The target is a DUF4242 domain-containing protein from Burkholderiales, and the sequence shown may be just one domain of it. The binder, a nanobody, sits at a site formed mainly by two loops and the helical surface beside them.

Target sequence: MAQQRFVIEREIPGASQMSAEQLRDASRKSNAVLKSMGTDIQWVQSYVAGDKIYCVYNATSESLIREHAQKSGFPANRITPVAAMLDPTTAFNSK

Starting nanobody: QVQLQESGGGLVQAGGSLRLSCAASGGDSSIYTWGWFRQAPGKEREFVAASFWVGNRTYYADSVRGRFTISRDNAKNTVYLEMNSLKPEDTAVYYCAASDNIVVKAPPPESYDFWGQGTQVTVSS

In silico complex, binder last:
Amino acid sequence: MAQQRFVIEREIPGASQMSAEQLRDASRKSNAVLKSMGTDIQWVQSYVAGDKIYCVYNATSESLIREHAQKSGFPANRITPVAAMLDPTTAFNSK
Amino acid sequence: QVQLQESGGGLVQAGGSLRLSCAASGGDSSIYTWGWFRQAPGKEREFVAASFWVGNRTYYADSVRGRFTISRDNAKNTVYLEMNSLKPEDTAVYYCAASDNIVVKAPPPESYDFWGQGTQVTVSS
Repeated sequence: MAQQRFVIEREIPGASQMSAEQLRDASRKSNAVLKSMGTDIQWVQSYVAGDKIYCVYNATSESLIREHAQKSGFPANRITPVAAMLDPTTAFNSK
Repeated sequence: QVQLQESGGGLVQAGGSLRLSCAASGGDSSIYTWGWFRQAPGKEREFVAASFWVGNRTYYADSVRGRFTISRDNAKNTVYLEMNSLKPEDTAVYYCAASDNIVVKAPPPESYDFWGQGTQVTVSS
């Protein structure tokens, strides 16, 4: 099945006060869970902002995103399929 | 399976201090959230304190705020409850609780997946 990109919003009180060590530990946990889940799900990038972590994942299904969340102990409060990606070069894309 | 074991309970005179410990063993889960609860005879189990992994945040029941301190040692997979200025009404069985979720509602006992067997604390007049 084709992979889809998702944005996951995780509501985590105090997220922006996580130390560098806590961020490393969270990343290690996520990587360990992903290794156990195989190649149908990949972590792309995350942004820690306010009391949230916004995560970008590729996966073949939303259920894999929920499985990763359950196994890692991190919430997945909202999972949204990405319709499009834009950056400054999009203005110059040919059709 | 994660197993929790409390220690440090006992008999102490009013105004005294005790330190409870709870160690987690077994299982593959990371413990992110710790809680302490207590239950006196004939009463419902009540929330005492919680320690959250994110930001090292803590939360206390009003009846113990300022007298009890929760702390944790993540390397030892252990939580502590330092109890000072103890009163006879603090007499109870104290239970350690834990969750592998980093966000939980702290007072409800149903938020915690793992429980210890309890340790008796008795505060005499």

Residues are numbered sequentially along each chain, not by an antibody scheme. All structures and shifts in binding described here come from computation, not experiment.

At the start, the binder's CDR2 loop lays Trp53 against the target's Met18, Gln22, Asp25 and Ala26, and Val54 against Ile12, Gly14 and Met18. Binder residues Trp53 and Gly55 both form backbone hydrogen bonds to the target's Gln22. In CDR3, Ile102 meets the target's Ile12, Phe74 and Pro75 and bonds backbone to backbone with Gly73, while Val103 rests against the target's Ile12, Pro13 and Pro75. Each round edits the working design, the best so far, and is compared with it.

## Round 1: Y32F

What happens when Y32F removes a hydroxyl from CDR1?

Result: The modelled interface deteriorates sharply. The binder's Tyr32 only grazes the target's Lys29, Ser72 and Phe74, yet with phenylalanine the nanobody cannot be placed reliably. The hydroxyl seems to matter, though these light contacts do not show why.

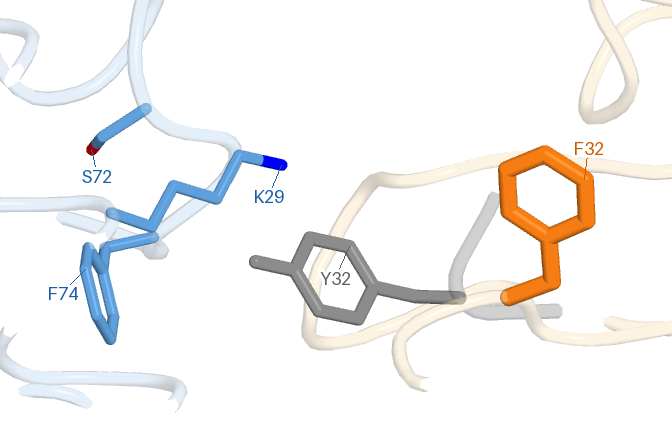
Y32F, with the old side chain in gray, the new one in orange, and target residues Lys29, Ser72 and Phe74 in blue. Here and below, any dashes link polar atoms that lie close in one sampled model; the text goes by what most predictions agree on, which may be fewer bonds.

## Round 2: N56L

How does N56L, a polar-to-hydrophobic swap in CDR2, fare?

Result: The predicted interface deteriorates. Asn56 brushes the target's Gln22, whereas leucine finds no lasting partner, and the binder's Ile102 loses the target's Pro75. A polar amide may suit this peripheral position better than a hydrocarbon with nothing to cover.

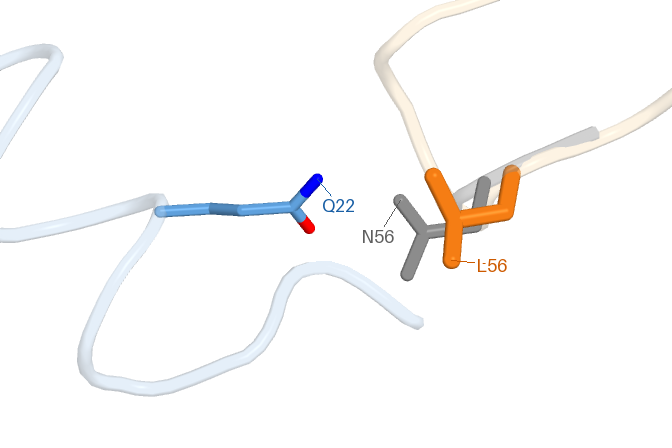
N56L beside the target's Gln22.

## Round 3: G55A and N101R

What comes of pairing G55A in CDR2 with N101R in CDR3?

Result: The modelled interface improves, and both edits enter the working design. Ala55 keeps the backbone hydrogen bond to the target's Gln22 and adds contact with Gln17, while the binder's Arg57 settles against the target's Pro13. Arg101, like the asparagine before it, only skims the target's Gly73. The added methyl is a plausible contributor, but this round cannot separate the edits.

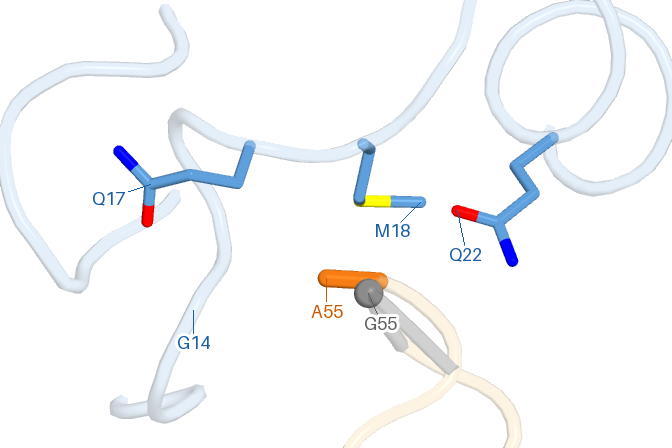
G55A with target residues Gly14, Gln17, Met18 and Gln22.

## Round 4: V54R

What does V54R do by putting a charge into CDR2?

Result: It causes a large deterioration in the modelled interface. Val54 nestles among the target's Ile12, Gly14 and Met18, but the arginine variant has no dependable binding arrangement. A long, charged side chain is probably hard to accommodate on this nonpolar patch.

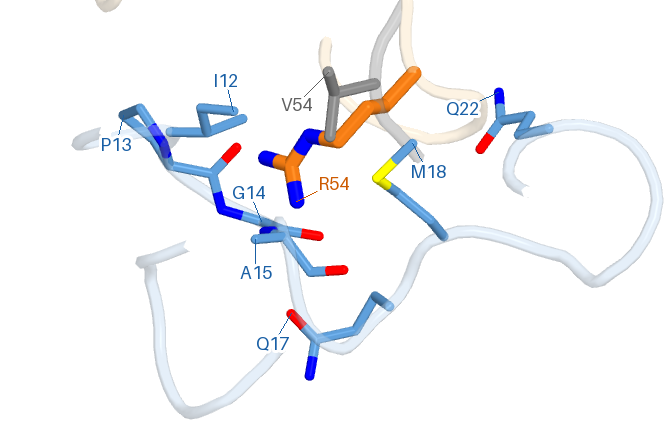
V54R laid onto the earlier design's pose, near target residues Ile12, Gly14 and Met18.

## Round 5: V54Y

How does an aromatic ring, V54Y, compare at the same position?

Result: The modelled interface deteriorates greatly. Tyr54 still meets the target's Ile12 and Met18 but trades Gly14 for Pro13. The binder's Ala55 picks up Gly14 while losing Gln17 and its bond to Gln22, and the binder's Ile102 leaves Ile12. The ring appears to displace its neighbours.

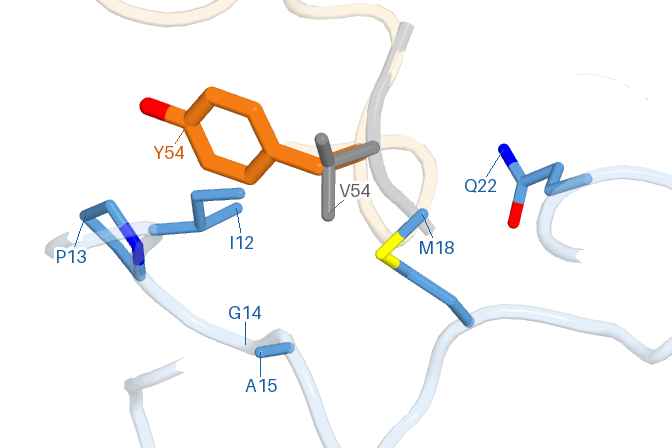
V54Y among target residues Ile12, Pro13, Gly14 and Met18.

## Round 6: A55G and R101G

What follows when A55G and R101G put glycine into both CDR2 and CDR3?

Result: A steep deterioration of the modelled interface follows. Gly55 keeps its bond to the target's Gln22 but loses Gln17, and Gly101 makes no stable contact. The binder's Ile102 loses the target's Ile12 and its bond with Gly73, and Trp53 loses the target's Ala26. New hydrogen bonds from binder residues Asn56 and Arg57 do not compensate. Glycine may loosen the loops, though neither edit can be blamed alone.

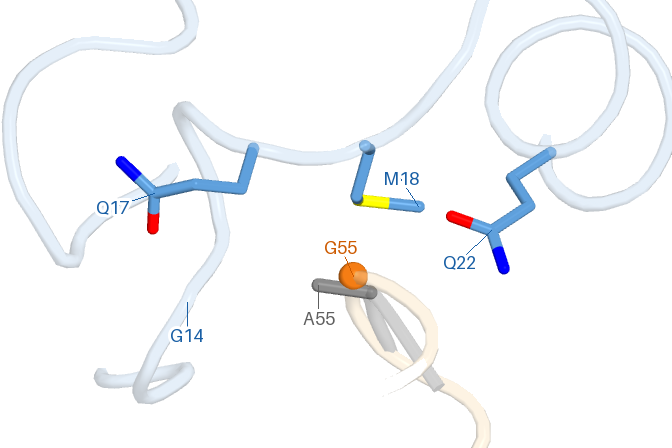
A55G with target residues Gly14, Gln17, Met18 and Gln22.

## Round 7: R57V

What is the effect of R57V, which shortens a CDR2 side chain and removes its charge?

Result: The predicted interface deteriorates severely. Arg57 lies against the target's Pro13, and with valine there the complex becomes uncertain. Arginine's long, flexible stem may reach the proline ring in a way that a short, branched residue cannot.

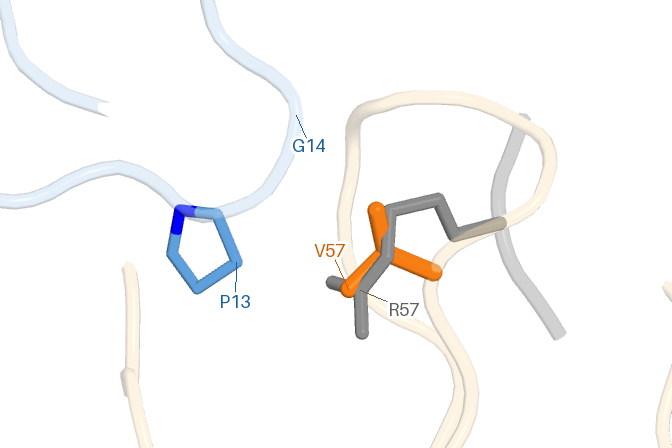
R57V beside the target's Pro13 and Gly14.

## Round 8: R57G and I102P

How do R57G in CDR2 and I102P in CDR3 act together?

Result: The modelled interface deteriorates heavily, and no trustworthy placement emerges. Glycine removes the side chain that meets the target's Pro13. Proline replaces an isoleucine that touches the target's Ile12, Phe74 and Pro75, and its constrained backbone, lacking an amide hydrogen, could disturb the bond with Gly73. Either edit or both may be responsible.

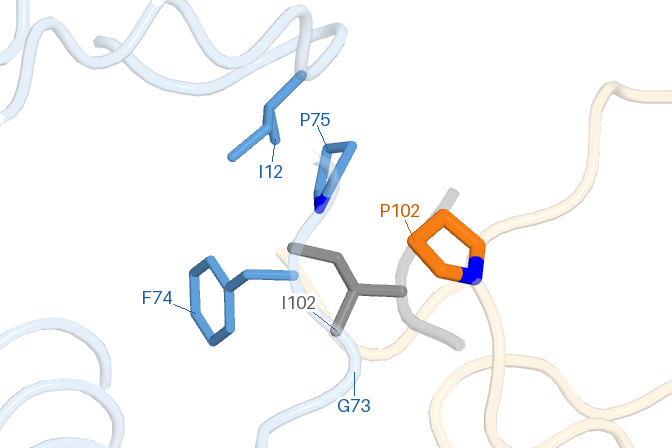
I102P laid onto the earlier design's pose, with target residues Ile12, Gly73, Phe74 and Pro75.

## Round 9: V54I

What difference does the single extra carbon of V54I make?

Result: The interface deteriorates in the model. Ile54 touches the same target residues as valine, Ile12, Gly14 and Met18, but its neighbours suffer. Trp53 loses the target's Ala26, and Ala55 loses the target's Gln17 and the bond to Gln22. Even this little extra bulk seems to shift CDR2.

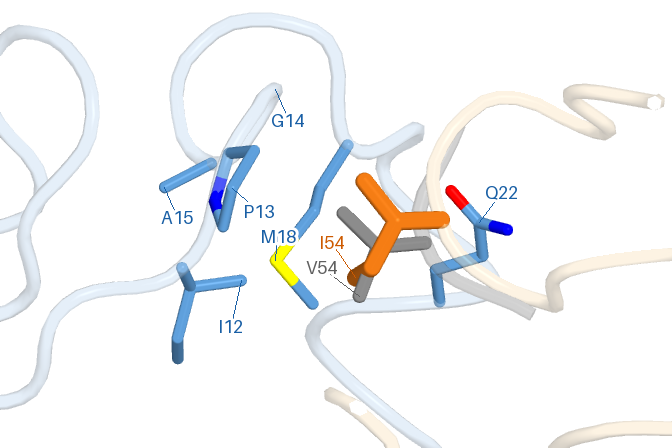
V54I with target residues Ile12, Gly14, Met18 and Gln22.

## Round 10: Y32A and V54Q

What happens with Y32A in CDR1 alongside V54Q in CDR2?

Result: The modelled interface deteriorates drastically, leaving the nanobody's position unresolved. Alanine removes the ring that skirts the target's Lys29 and Ser72, and glutamine brings a polar amide to the patch around the target's Ile12 and Met18. Both positions are sensitive when edited alone, so both could contribute.

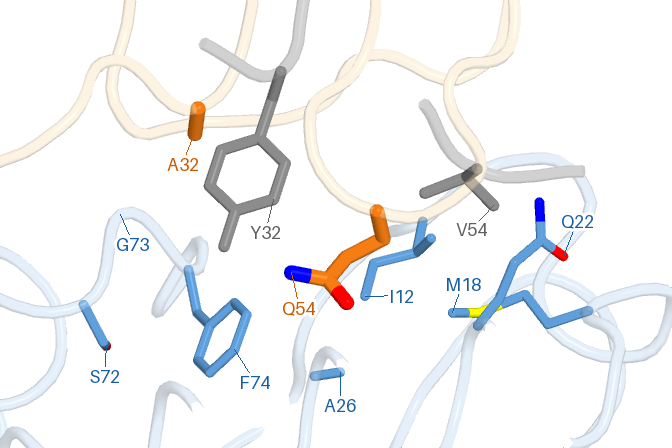
V54Q and Y32A with target residues including Ile12, Met18, Ser72 and Phe74.

## Round 11: A55V

How does CDR2 respond when A55V enlarges its alanine?

Result: The predicted interface deteriorates. Val55 reaches the target's Gly14 as well as Gln17, but the backbone bond to Gln22 disappears and the binder's Trp53 loses the target's Ala26. A branched side chain may hold the backbone too far from the helix.

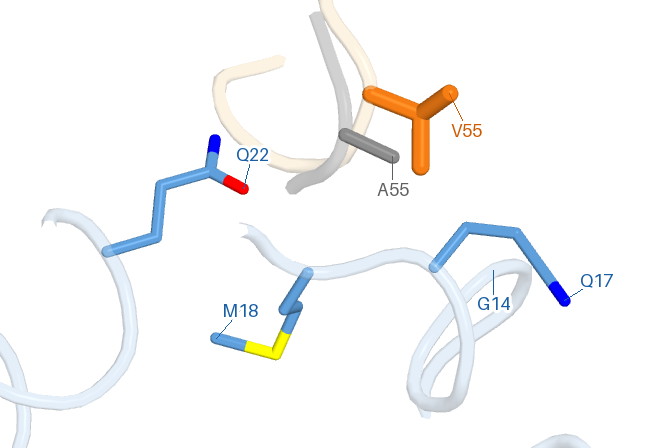
A55V near target residues Gly14, Gln17 and Gln22.

## Round 12: V54I and R57S

What does V54I do in combination with R57S, also in CDR2?

Result: With this pair the modelled interface deteriorates sharply. Val54 meets the target's Ile12, Gly14 and Met18 and Arg57 meets its Pro13, but the variant cannot be positioned with confidence. Since V54I alone costs less in round 9, losing arginine probably adds to the damage.

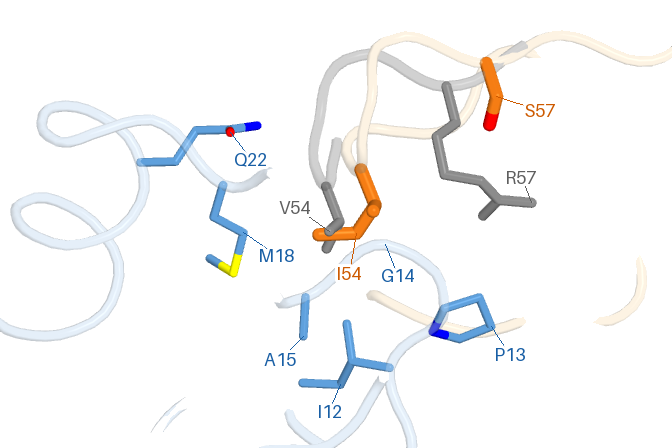
V54I and R57S with target residues Ile12, Pro13, Gly14 and Met18.

## Round 13: D100M

What comes of D100M, which exchanges an acid for a nonpolar chain in CDR3?

Result: The modelled interface improves, and Met100 joins the working design. Old and new residues alike make only glancing contact with the target's Gly73, so the contacts do not explain the gain. Removing a charge near the interface, or altering the loop's preferred shape, might be the cause.

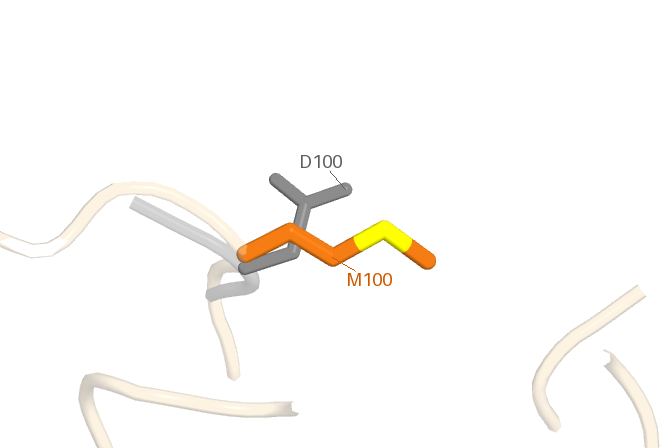
D100M, with no target residue close enough to be drawn.

## Round 14: I102M

How does I102M, from a branched to an unbranched side chain in CDR3, fare?

Result: The edit improves the modelled interface and is carried forward. Met102 keeps the backbone bond with the target's Gly73 and the contact with Phe74, but gives up Ile12. Over in CDR2, Trp53 picks up the target's Asp25 and Ala55 the target's Gly14. Flexible methionine may let the other loop seat more closely.

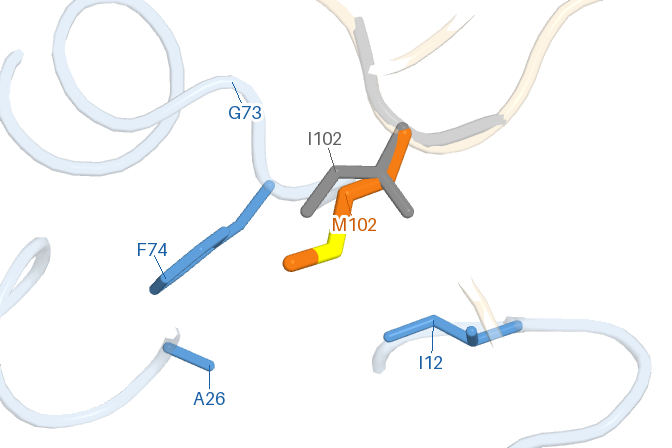
I102M with target residues Ile12, Ala26, Gly73 and Phe74.

## Round 15: A55G

What does A55G do on its own?

Result: The predicted interface deteriorates. Ala55 rests against the target's Gly14 and Gln17 and bonds to Gln22, whereas glycine retains only a faint touch on Gln22. This isolates the methyl group, which probably helps by filling space and steadying the backbone.

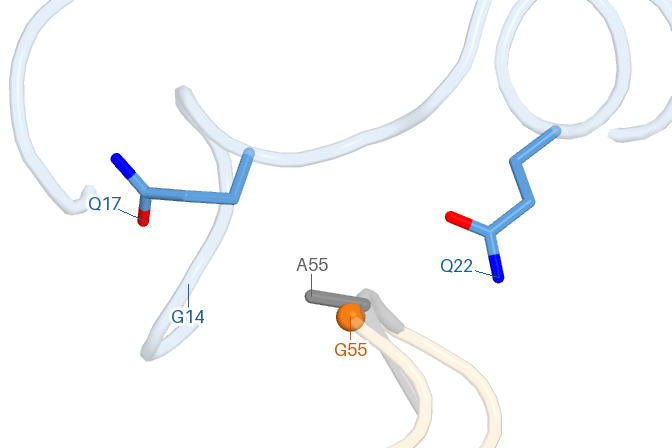
A55G beside target residues Gly14, Gln17 and Gln22.

## Round 16: V54L

What happens when V54L moves the side chain's branch point outward?

Result: The modelled interface deteriorates greatly. Leu54 keeps the target's Gly14 and Met18 but misses Ile12. Its neighbour Trp53 loses the target's Asp25, and Ala55 loses the target's Gly14 and Gln17. Shape appears to matter here as well as hydrophobicity.

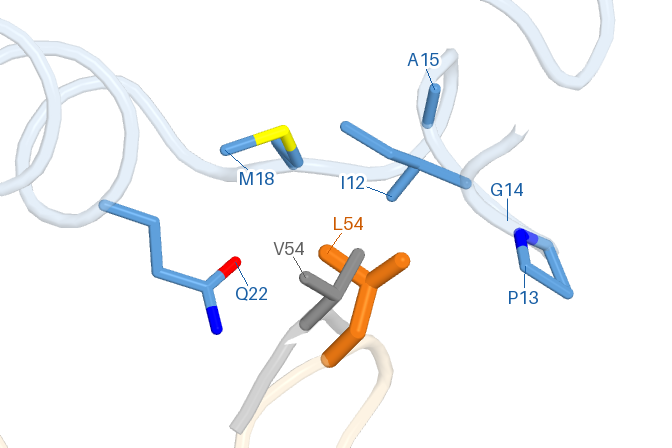
V54L among target residues Ile12, Gly14 and Met18.

## Round 17: V54I

How does V54I behave now that the working design carries Met100 and Met102?

Result: This time the deterioration of the modelled interface is large. Ile54 preserves valine's contacts with the target's Ile12, Gly14 and Met18, and the binder's Ala55 loses Gly14. Crowding is plausible, but so small a contact change does not account for the size of the drop.

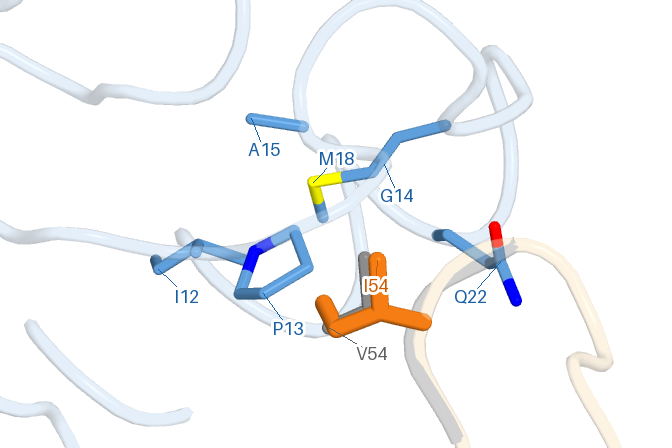
V54I near target residues Ile12, Pro13, Gly14 and Met18.

## Round 18: V54H

What does a polar ring, V54H, bring to this spot?

Result: The predicted interface deteriorates severely. His54 meets the target's Ile12, Pro13 and Met18 and hydrogen bonds to the Pro13 backbone, but loses Gly14. The binder's Asn56 also gains a bond to the target's Gln22, and Met102 reaches the target's Ile12. These additions apparently cannot make up for valine's compact, nonpolar fit.

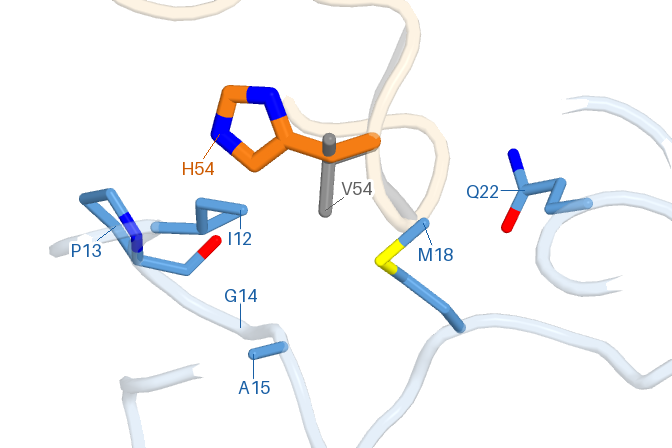
V54H with target residues Ile12, Pro13, Gly14 and Met18.

## Round 19: W53F

What is the effect of W53F, a smaller aromatic residue in CDR2?

Result: The modelled interface deteriorates. Phe53 keeps the target's Met18, Gln22 and Asp25 and the backbone bond but no longer reaches Ala26, and the binder's Ala55 loses the target's Gly14. Binder residues Ser30, Asn56 and Met102 gain contacts with the target's Lys29, Gln22 and Ile12, respectively, without offsetting this. Tryptophan's broader ring probably covers the helix better.

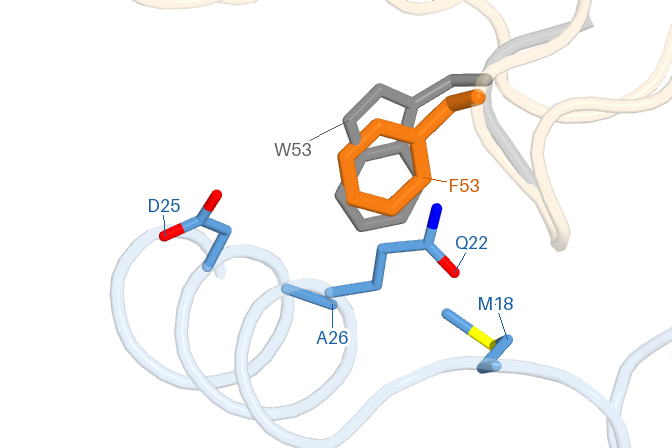
W53F against target residues Met18, Gln22, Asp25 and Ala26.

## The final design and what the target favors

The best design overall carries G55A, D100M, N101R and I102M. Its interface is confidently predicted and, in the model, greatly improved over the start.

Final nanobody: QVQLQESGGGLVQAGGSLRLSCAASGGDSSIYTWGWFRQAPGKEREFVAASFWVANRTYYADSVRGRFTISRDNAKNTVYLEMNSLKPEDTAVYYCAASMRMVVKAPPPESYDFWGQGTQVTVSS

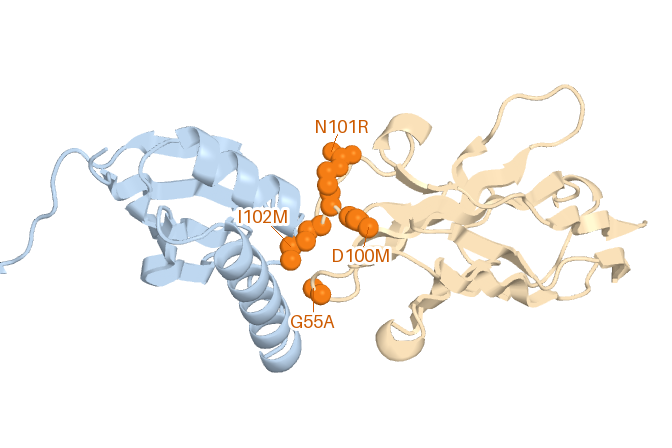
The whole final complex, with the target in pale blue, the binder in pale orange and the side chains that differ from the start as orange spheres.

The predictions favor a closely fitted CDR2. That means a broad tryptophan at binder position 53 over the target's helix, a compact valine at 54 against the target's Ile12, Gly14 and Met18, and arginine at 57 along its Pro13. At 55 they favor alanine, which adds contact while preserving the backbone bond to the target's Gln22.

In CDR3, they favor a flexible, nonpolar methionine at 102, touching the target's Phe74 and bonded through its backbone to Gly73. The binder's Val103, never edited, covers the target's Ile12, Pro13 and Pro75. Methionine is preferred to aspartate at 100, while the separate value of the binder's Arg101 is unresolved. In CDR1, Ser30 hydrogen bonds to the target's Lys29, and Tyr32 appears worth keeping despite its light contact.

The predictions disfavor larger or polar residues at binder position 54, glycine or valine at 55, a smaller ring at 53, leucine at 56 and short side chains at 57. On this target, new contacts do not appear to repay a disturbed fit in CDR2.